User: The target is a tetracyclin repressor-like C-terminal domain-containing protein from Enterobacteriaceae.

Target sequence: MKSRPWEAALENYLSAVAQCFTDKSTPSGCFIICTSSVLAASSEDIAATIKARHAVQEQTLVRFLEIRQQKGEIPAERNIRCLAKYLCCIIQGMSVSARENASYEELMQIVKTTVMLMPQLKKI

Starting minibinder sequence: GNFFGFDKEEFEELKDFARRQFPDLSEEELYSVAFMYLFVKKGNFLDDDEDREELFEIHFPDNPKAIRIFRLFLKEFN

Co-folded model of the target and the binder:
């Protein structure tokens, strides 16, 4: 059975995140940490830095999902902001698991489960 | 497995190019811009460069250097 285009794109995104969290050659931190605050001036507060990085991650997912919804790939009734926050929670959980030595393969089971459940979440 | 469905050599080429254009970038910054470029361009998430640039701007907020790097990547690695 073939995945819908936006679900395949989401799987690719989450797979990249799983690889980033488990790739020994990446700079310290996840895909989120490799993003906005690294190119900006340094933060005085680690908690504020993490919060800002999570907000950027969420907005990135919101915009990705909005584009897909605008193109008709995601039903118009789907609450993509809620879905983006849900996916951020999944990503943060994968980060914790990777720091506790979860393998890439273990994170991929989480990714596949998340993608498999997407049709059930279309009414949120 | 491949990194986002692209090889690591292409990722290193993007980092090397960005390093030459902007010698003051840290390795973490180089990783971020190269990774994000491959993600939006090669990850099959978006269909056109205008949408890709917008997503890049969201990902690197208030960072005009990042946008300039993205445009240079498009010019050299299209």

Nothing here is measured in a lab: the structures and the effect of each mutation all come from computational prediction. What does M36K do in the binder?

Model: M36K is predicted to be very harmful. M36, in the binder's second helix, rests against the target's F31, and with lysine the model cannot place the binder reliably. A charge is probably hard to accommodate in this nonpolar spot.

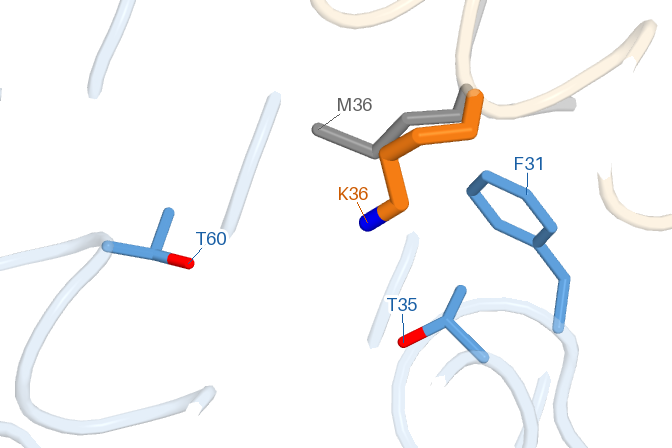
M36K near the target's F31, T35 and T60, with the old side chain gray, the new one orange and target residues blue. Dashes in these pictures mark polar contacts in a single prediction; the text counts only contacts that most of the models share.

User: What about E54D, in the third helix?

Model: This variant is predicted to be harmful. The binder's E54 lies along the target's R63 and forms a salt bridge with it. Aspartate keeps the charge but is a carbon shorter, which may hinder that pairing here, though the resulting complex is too uncertain to tell.

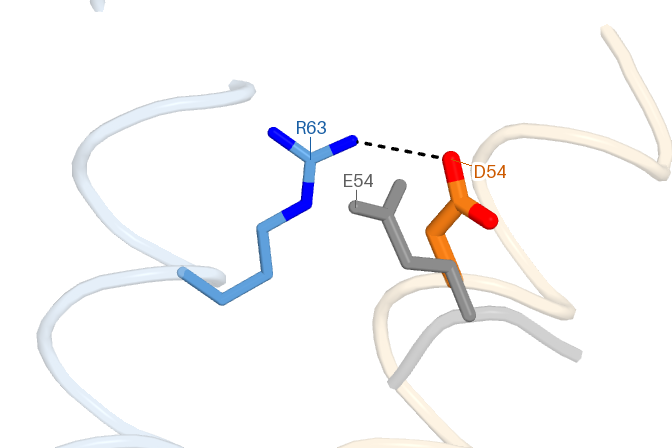
E54D beside the target's R63.

User: And F39M, in the second helix?

Model: F39M is predicted to be helpful, and it joins the parent sequence. Phenylalanine contacts the target's Y13 and F31, whereas methionine contacts N12 and Y13. The binder's Y31 also gains a contact with the target's C20, so the flexible side chain may let the whole helix settle better.

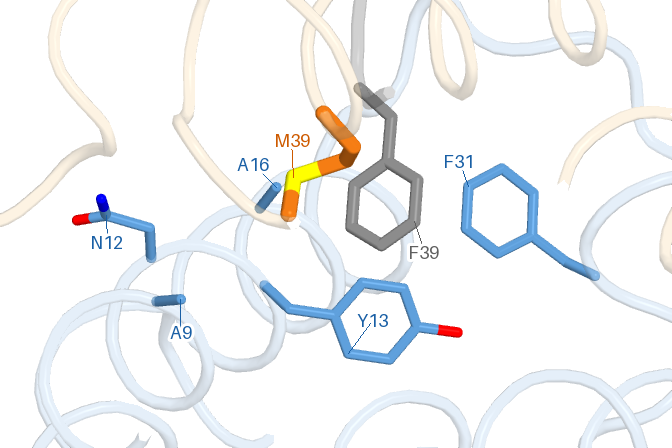
F39M among the target's A9, N12, Y13, A16 and F31.

User: How does F45M fare on top of that?

Model: It is predicted to be helpful too, so the parent sequence now carries F39M/F45M. This loop residue gives up the target's A9 but keeps Y13, F64 and a backbone hydrogen bond to R68. The binder's D47 switches its salt bridge from the target's K71 to R68, while its L55 and H59 gain contacts with the target's F64 and T60, respectively. A slimmer side chain may let the third helix sit closer.

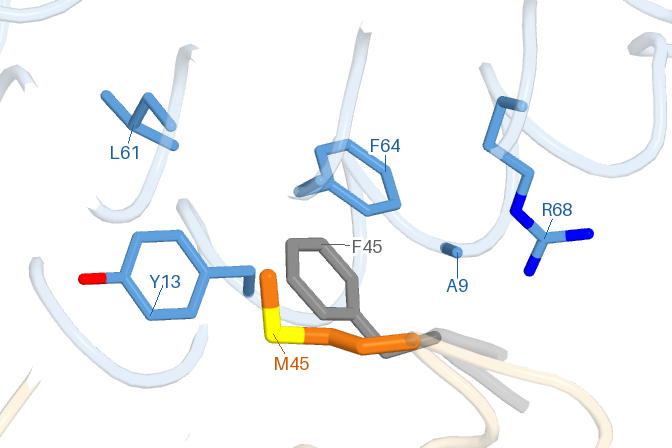
F45M with the target's A9, Y13, L61, F64 and R68.

User: What does M36K do in this background?

Model: Again it is predicted to be very harmful. M36 now only grazes the target's T60, yet lysine leaves the binder with no dependable placement. So light a contact hardly explains this; the cost may lie in partly burying a charge.

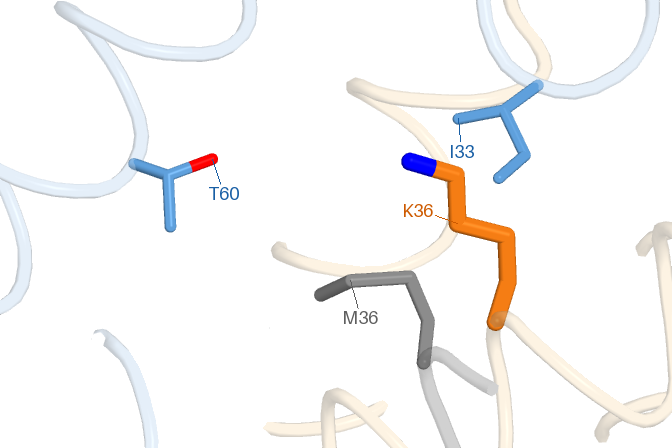
M36K near the target's I33 and T60.

User: What about N2K, near the N-terminus?

Model: N2K is predicted to be harmless, with no real gain, and the parent sequence stays as it is. Neither side chain touches the target consistently. A backbone hydrogen bond appears between the binder's G43 and the target's N12, without changing the outcome.

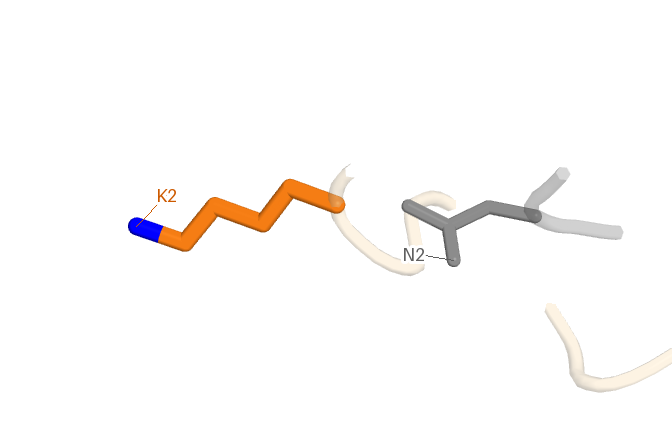
N2K, with the old binder laid onto the new pose and no target residue close enough to draw.

User: And F35G, in the second helix?

Model: The mutation is predicted to be harmful. The binder's F35 leans on the target's A16, while glycine only brushes F31. The binder's H59 also loses contact with the target's T60, although G43 bonds to the target's N12. Removing the ring probably leaves a gap, and glycine tends to weaken helices.

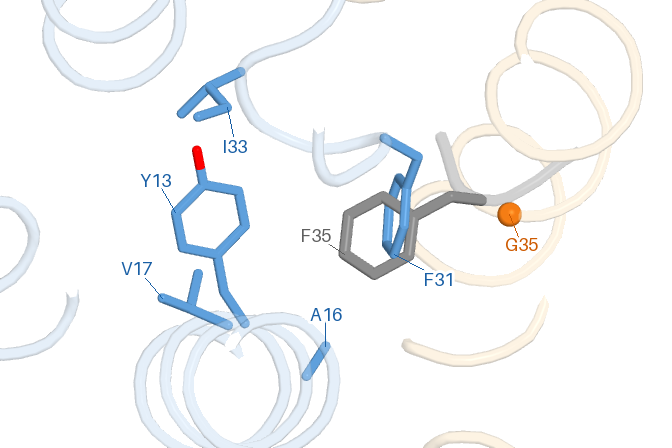
F35G with the target's Y13, A16, V17, F31 and I33.

User: What happens with G43A?

Model: That small change is predicted to be very harmful. G43 ends the binder's second helix, just within reach of the target's A9 and N12, and alanine leaves the complex poorly defined. There may be no room for a methyl group, or the backbone may need a shape that favors glycine.

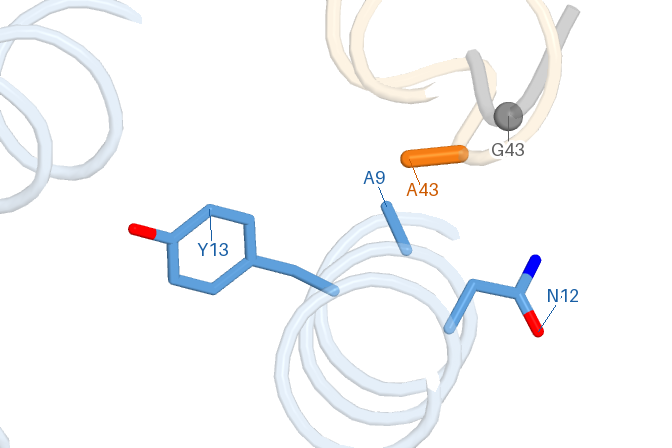
G43A near the target's A9, N12 and Y13.

User: How about F35I?

Model: Isoleucine here is predicted to be harmful. The contact with the target's A16 gives way to a faint one with I32, and the bond from the binder's G43 to the target's N12 appears without rescuing the variant. Being nonpolar seems insufficient: a short, branched side chain probably cannot fill the ring's space.

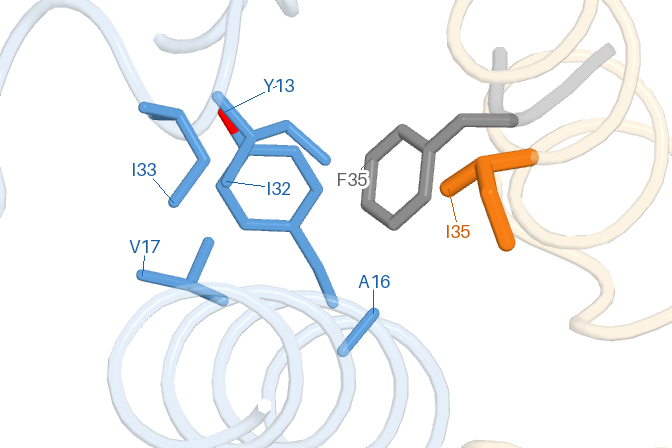
F35I with the target's Y13, A16, V17, I32 and I33.

User: What does F60Q do, in the loop after the third helix?

Model: F60Q is predicted to be very harmful. Neither residue has a lasting target contact, but the binder shifts. Its N44 loses a backbone hydrogen bond to the target's R68, and its D47 replaces D48 in pairing with the target's K71. New contacts from the binder's F6 and Y31 do not compensate. F60 may support the binder's own fold.

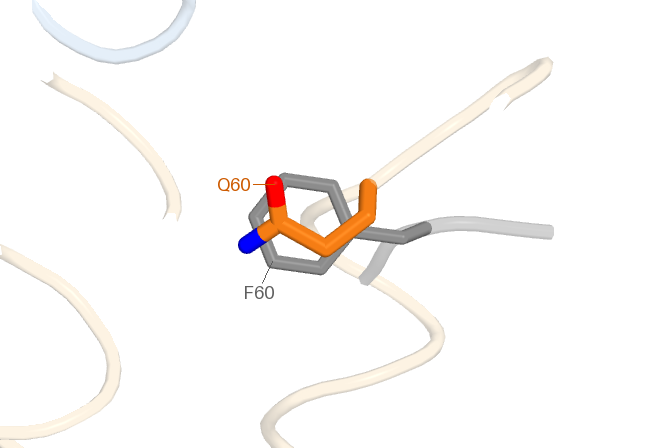
F60Q, with the old binder laid onto the new pose and no target residue close enough to draw.

User: And E54D on the current parent sequence?

Model: This time it is predicted to be harmless, though it is not adopted. Aspartate loses glutamate's snug contact with the target's R63 but keeps the salt bridge, and the binder's F6 gains a contact with the target's A16. With F39M/F45M in place, the charge alone seems to suffice.

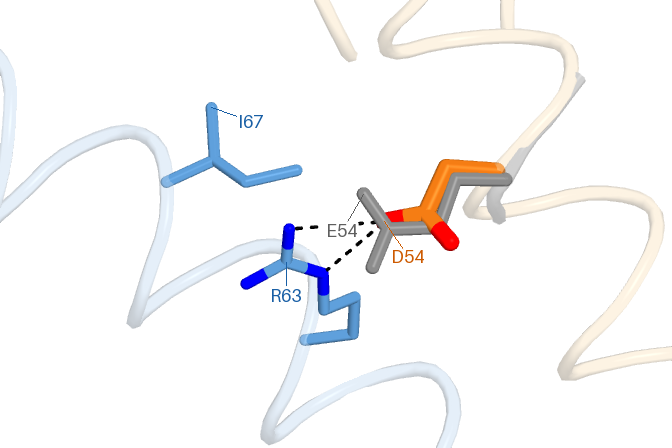
E54D with the target's R63 and I67.

User: What about P61I?

Model: P61I is predicted to be harmless but no improvement, so proline stays. In the binder's loop it touches the target's V56, while isoleucine makes no regular contact. That suggests this edge of the interface contributes little.

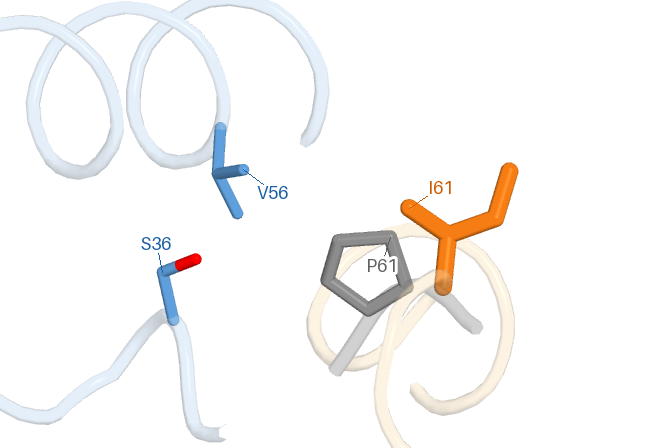
P61I near the target's S36 and V56.

User: How does I58Y fare?

Model: It is predicted to be very harmful. I58, in the binder's third helix, nestles against the target's Q59 and R63, and with tyrosine no trustworthy arrangement emerges. The larger ring probably does not fit between the helices.

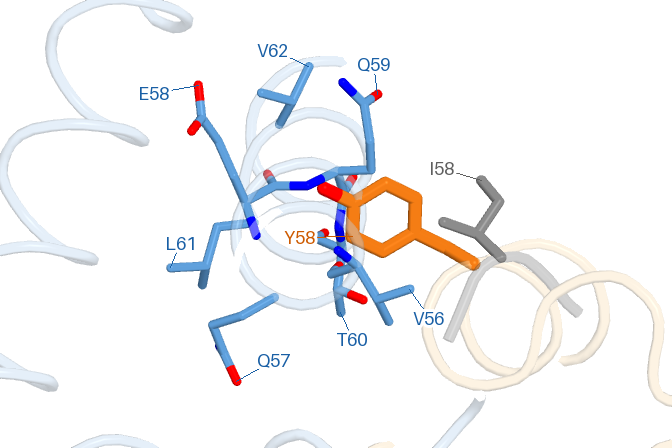
I58Y, with the variant laid onto the earlier design's pose beside target residues V56 through V62.

User: And H59N next door?

Model: H59N is predicted to be helpful, making the parent sequence F39M/F45M/H59N. Histidine touches the target's V56 and T60 and hydrogen-bonds to T60. Asparagine lets go of V56 but keeps both interactions with T60. The contacts alone do not explain the gain; a smaller polar group may make the same bond with less crowding.

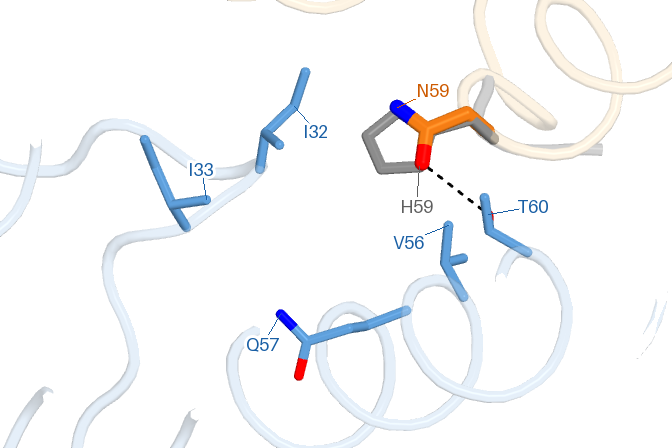
H59N with the target's I32, I33, V56, Q57 and T60.

User: What if that position becomes tyrosine, N59Y?

Model: The variant is predicted to be harmful. Tyrosine touches the target's I32 as well as T60, but the hydrogen bond to T60 disappears, as does one from the binder's Y31 to the target's T26. Extra bulk seems a poor trade for a well-placed polar group.

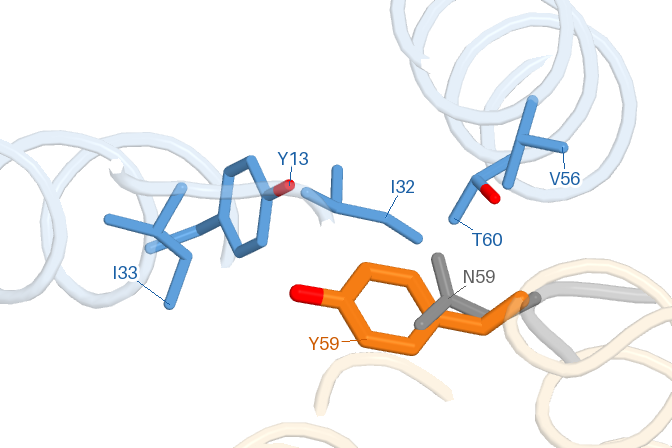
N59Y with the target's Y13, I32, I33, V56 and T60.

User: What does M36K do with N59 present?

Model: It is still predicted to be very harmful. Methionine's slight touch on the target's T60 is lost and the binder moves, pulling its Y31, F35 and N59 off the target's C20, A16 and T60, respectively. Lysine appears to disturb the surrounding interface.

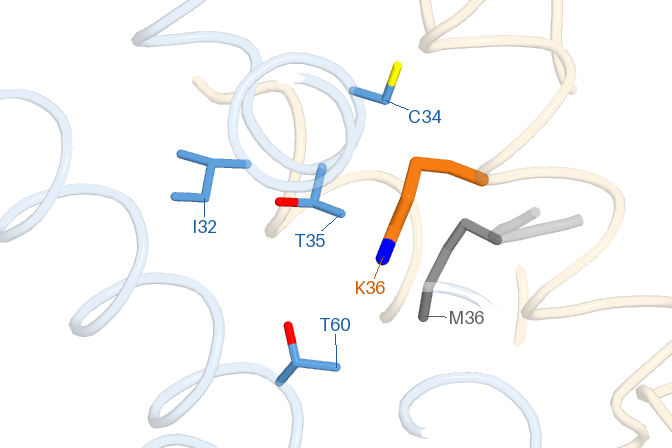
M36K near the target's I32, C34, T35 and T60.

User: And F35G in this background?

Model: Here F35G is predicted to be very harmful. The ring now sits among the target's Y13, A16, C20 and I32, whereas glycine merely skims F31. The binder's L55, N59 and P61 lose contacts too, and new ones from its E29, Y31 and L46 do not make up for them. The larger penalty fits F35 having become a more central anchor.

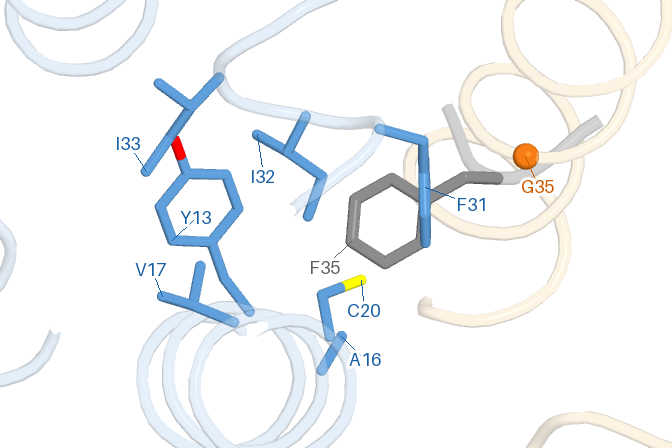
F35G with the target's Y13, A16, V17, C20, F31, I32 and I33.

User: How about N2K on this parent sequence?

Model: Once more it is predicted to be harmless, and it is not carried forward. Both asparagine and lysine stay largely clear of the target, so the added charge probably has nothing to act on.

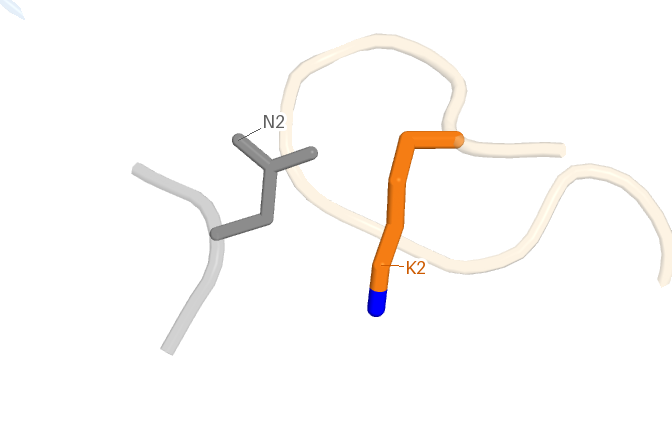
N2K, with the old binder laid onto the new pose and no target residue near enough to show.

User: What does E54T do?

Model: E54T is predicted to be very harmful. Threonine hydrogen-bonds to the target's R63 but loses glutamate's salt bridge and close fit. Since aspartate can be tolerated, the missing negative charge is a likely cause, and threonine also suits helices less well than glutamate.

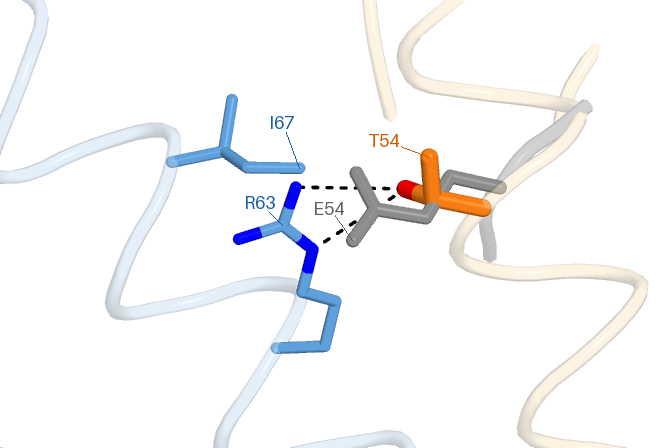
E54T with the target's R63 and I67.

User: Which design is best overall?

Model: F39M/F45M/H59N is predicted to be far better than the start, with a confidently modelled interface.

Final sequence: GNFFGFDKEEFEELKDFARRQFPDLSEEELYSVAFMYLMVKKGNMLDDDEDREELFEINFPDNPKAIRIFRLFLKEFN

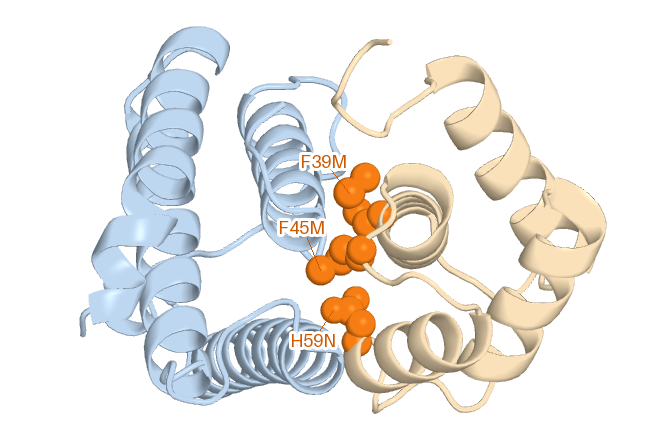
The final complex, with the target pale blue, the binder pale orange and the side chains that differ from the start as orange spheres.

User: What does this target want from a binder?

Model: The predictions favor nonpolar coverage of the target's Y13, A16, C20, I32 and F64. On the binder, that means a phenylalanine ring at 35 and flexible methionines at 39 and 45. The binder's Y31, L46 and L55 extend this surface in the model, though no variant tests them.

Along the target's Q59, T60 and R63, the predictions favor a compact hydrophobic residue at binder position 58, a small hydrogen-bonding one at 59 and an acid at 54, preferably glutamate. The binder's 44 and 45 backbone and D47 side chain engage the target's R68.

They disfavor lysine at binder position 36, glycine or isoleucine at 35, tyrosine at 58 or 59, and threonine at 54. G43 and F60 are best kept, even though neither offers the target a side-chain contact, while positions 2 and 61 tolerate the changes tried.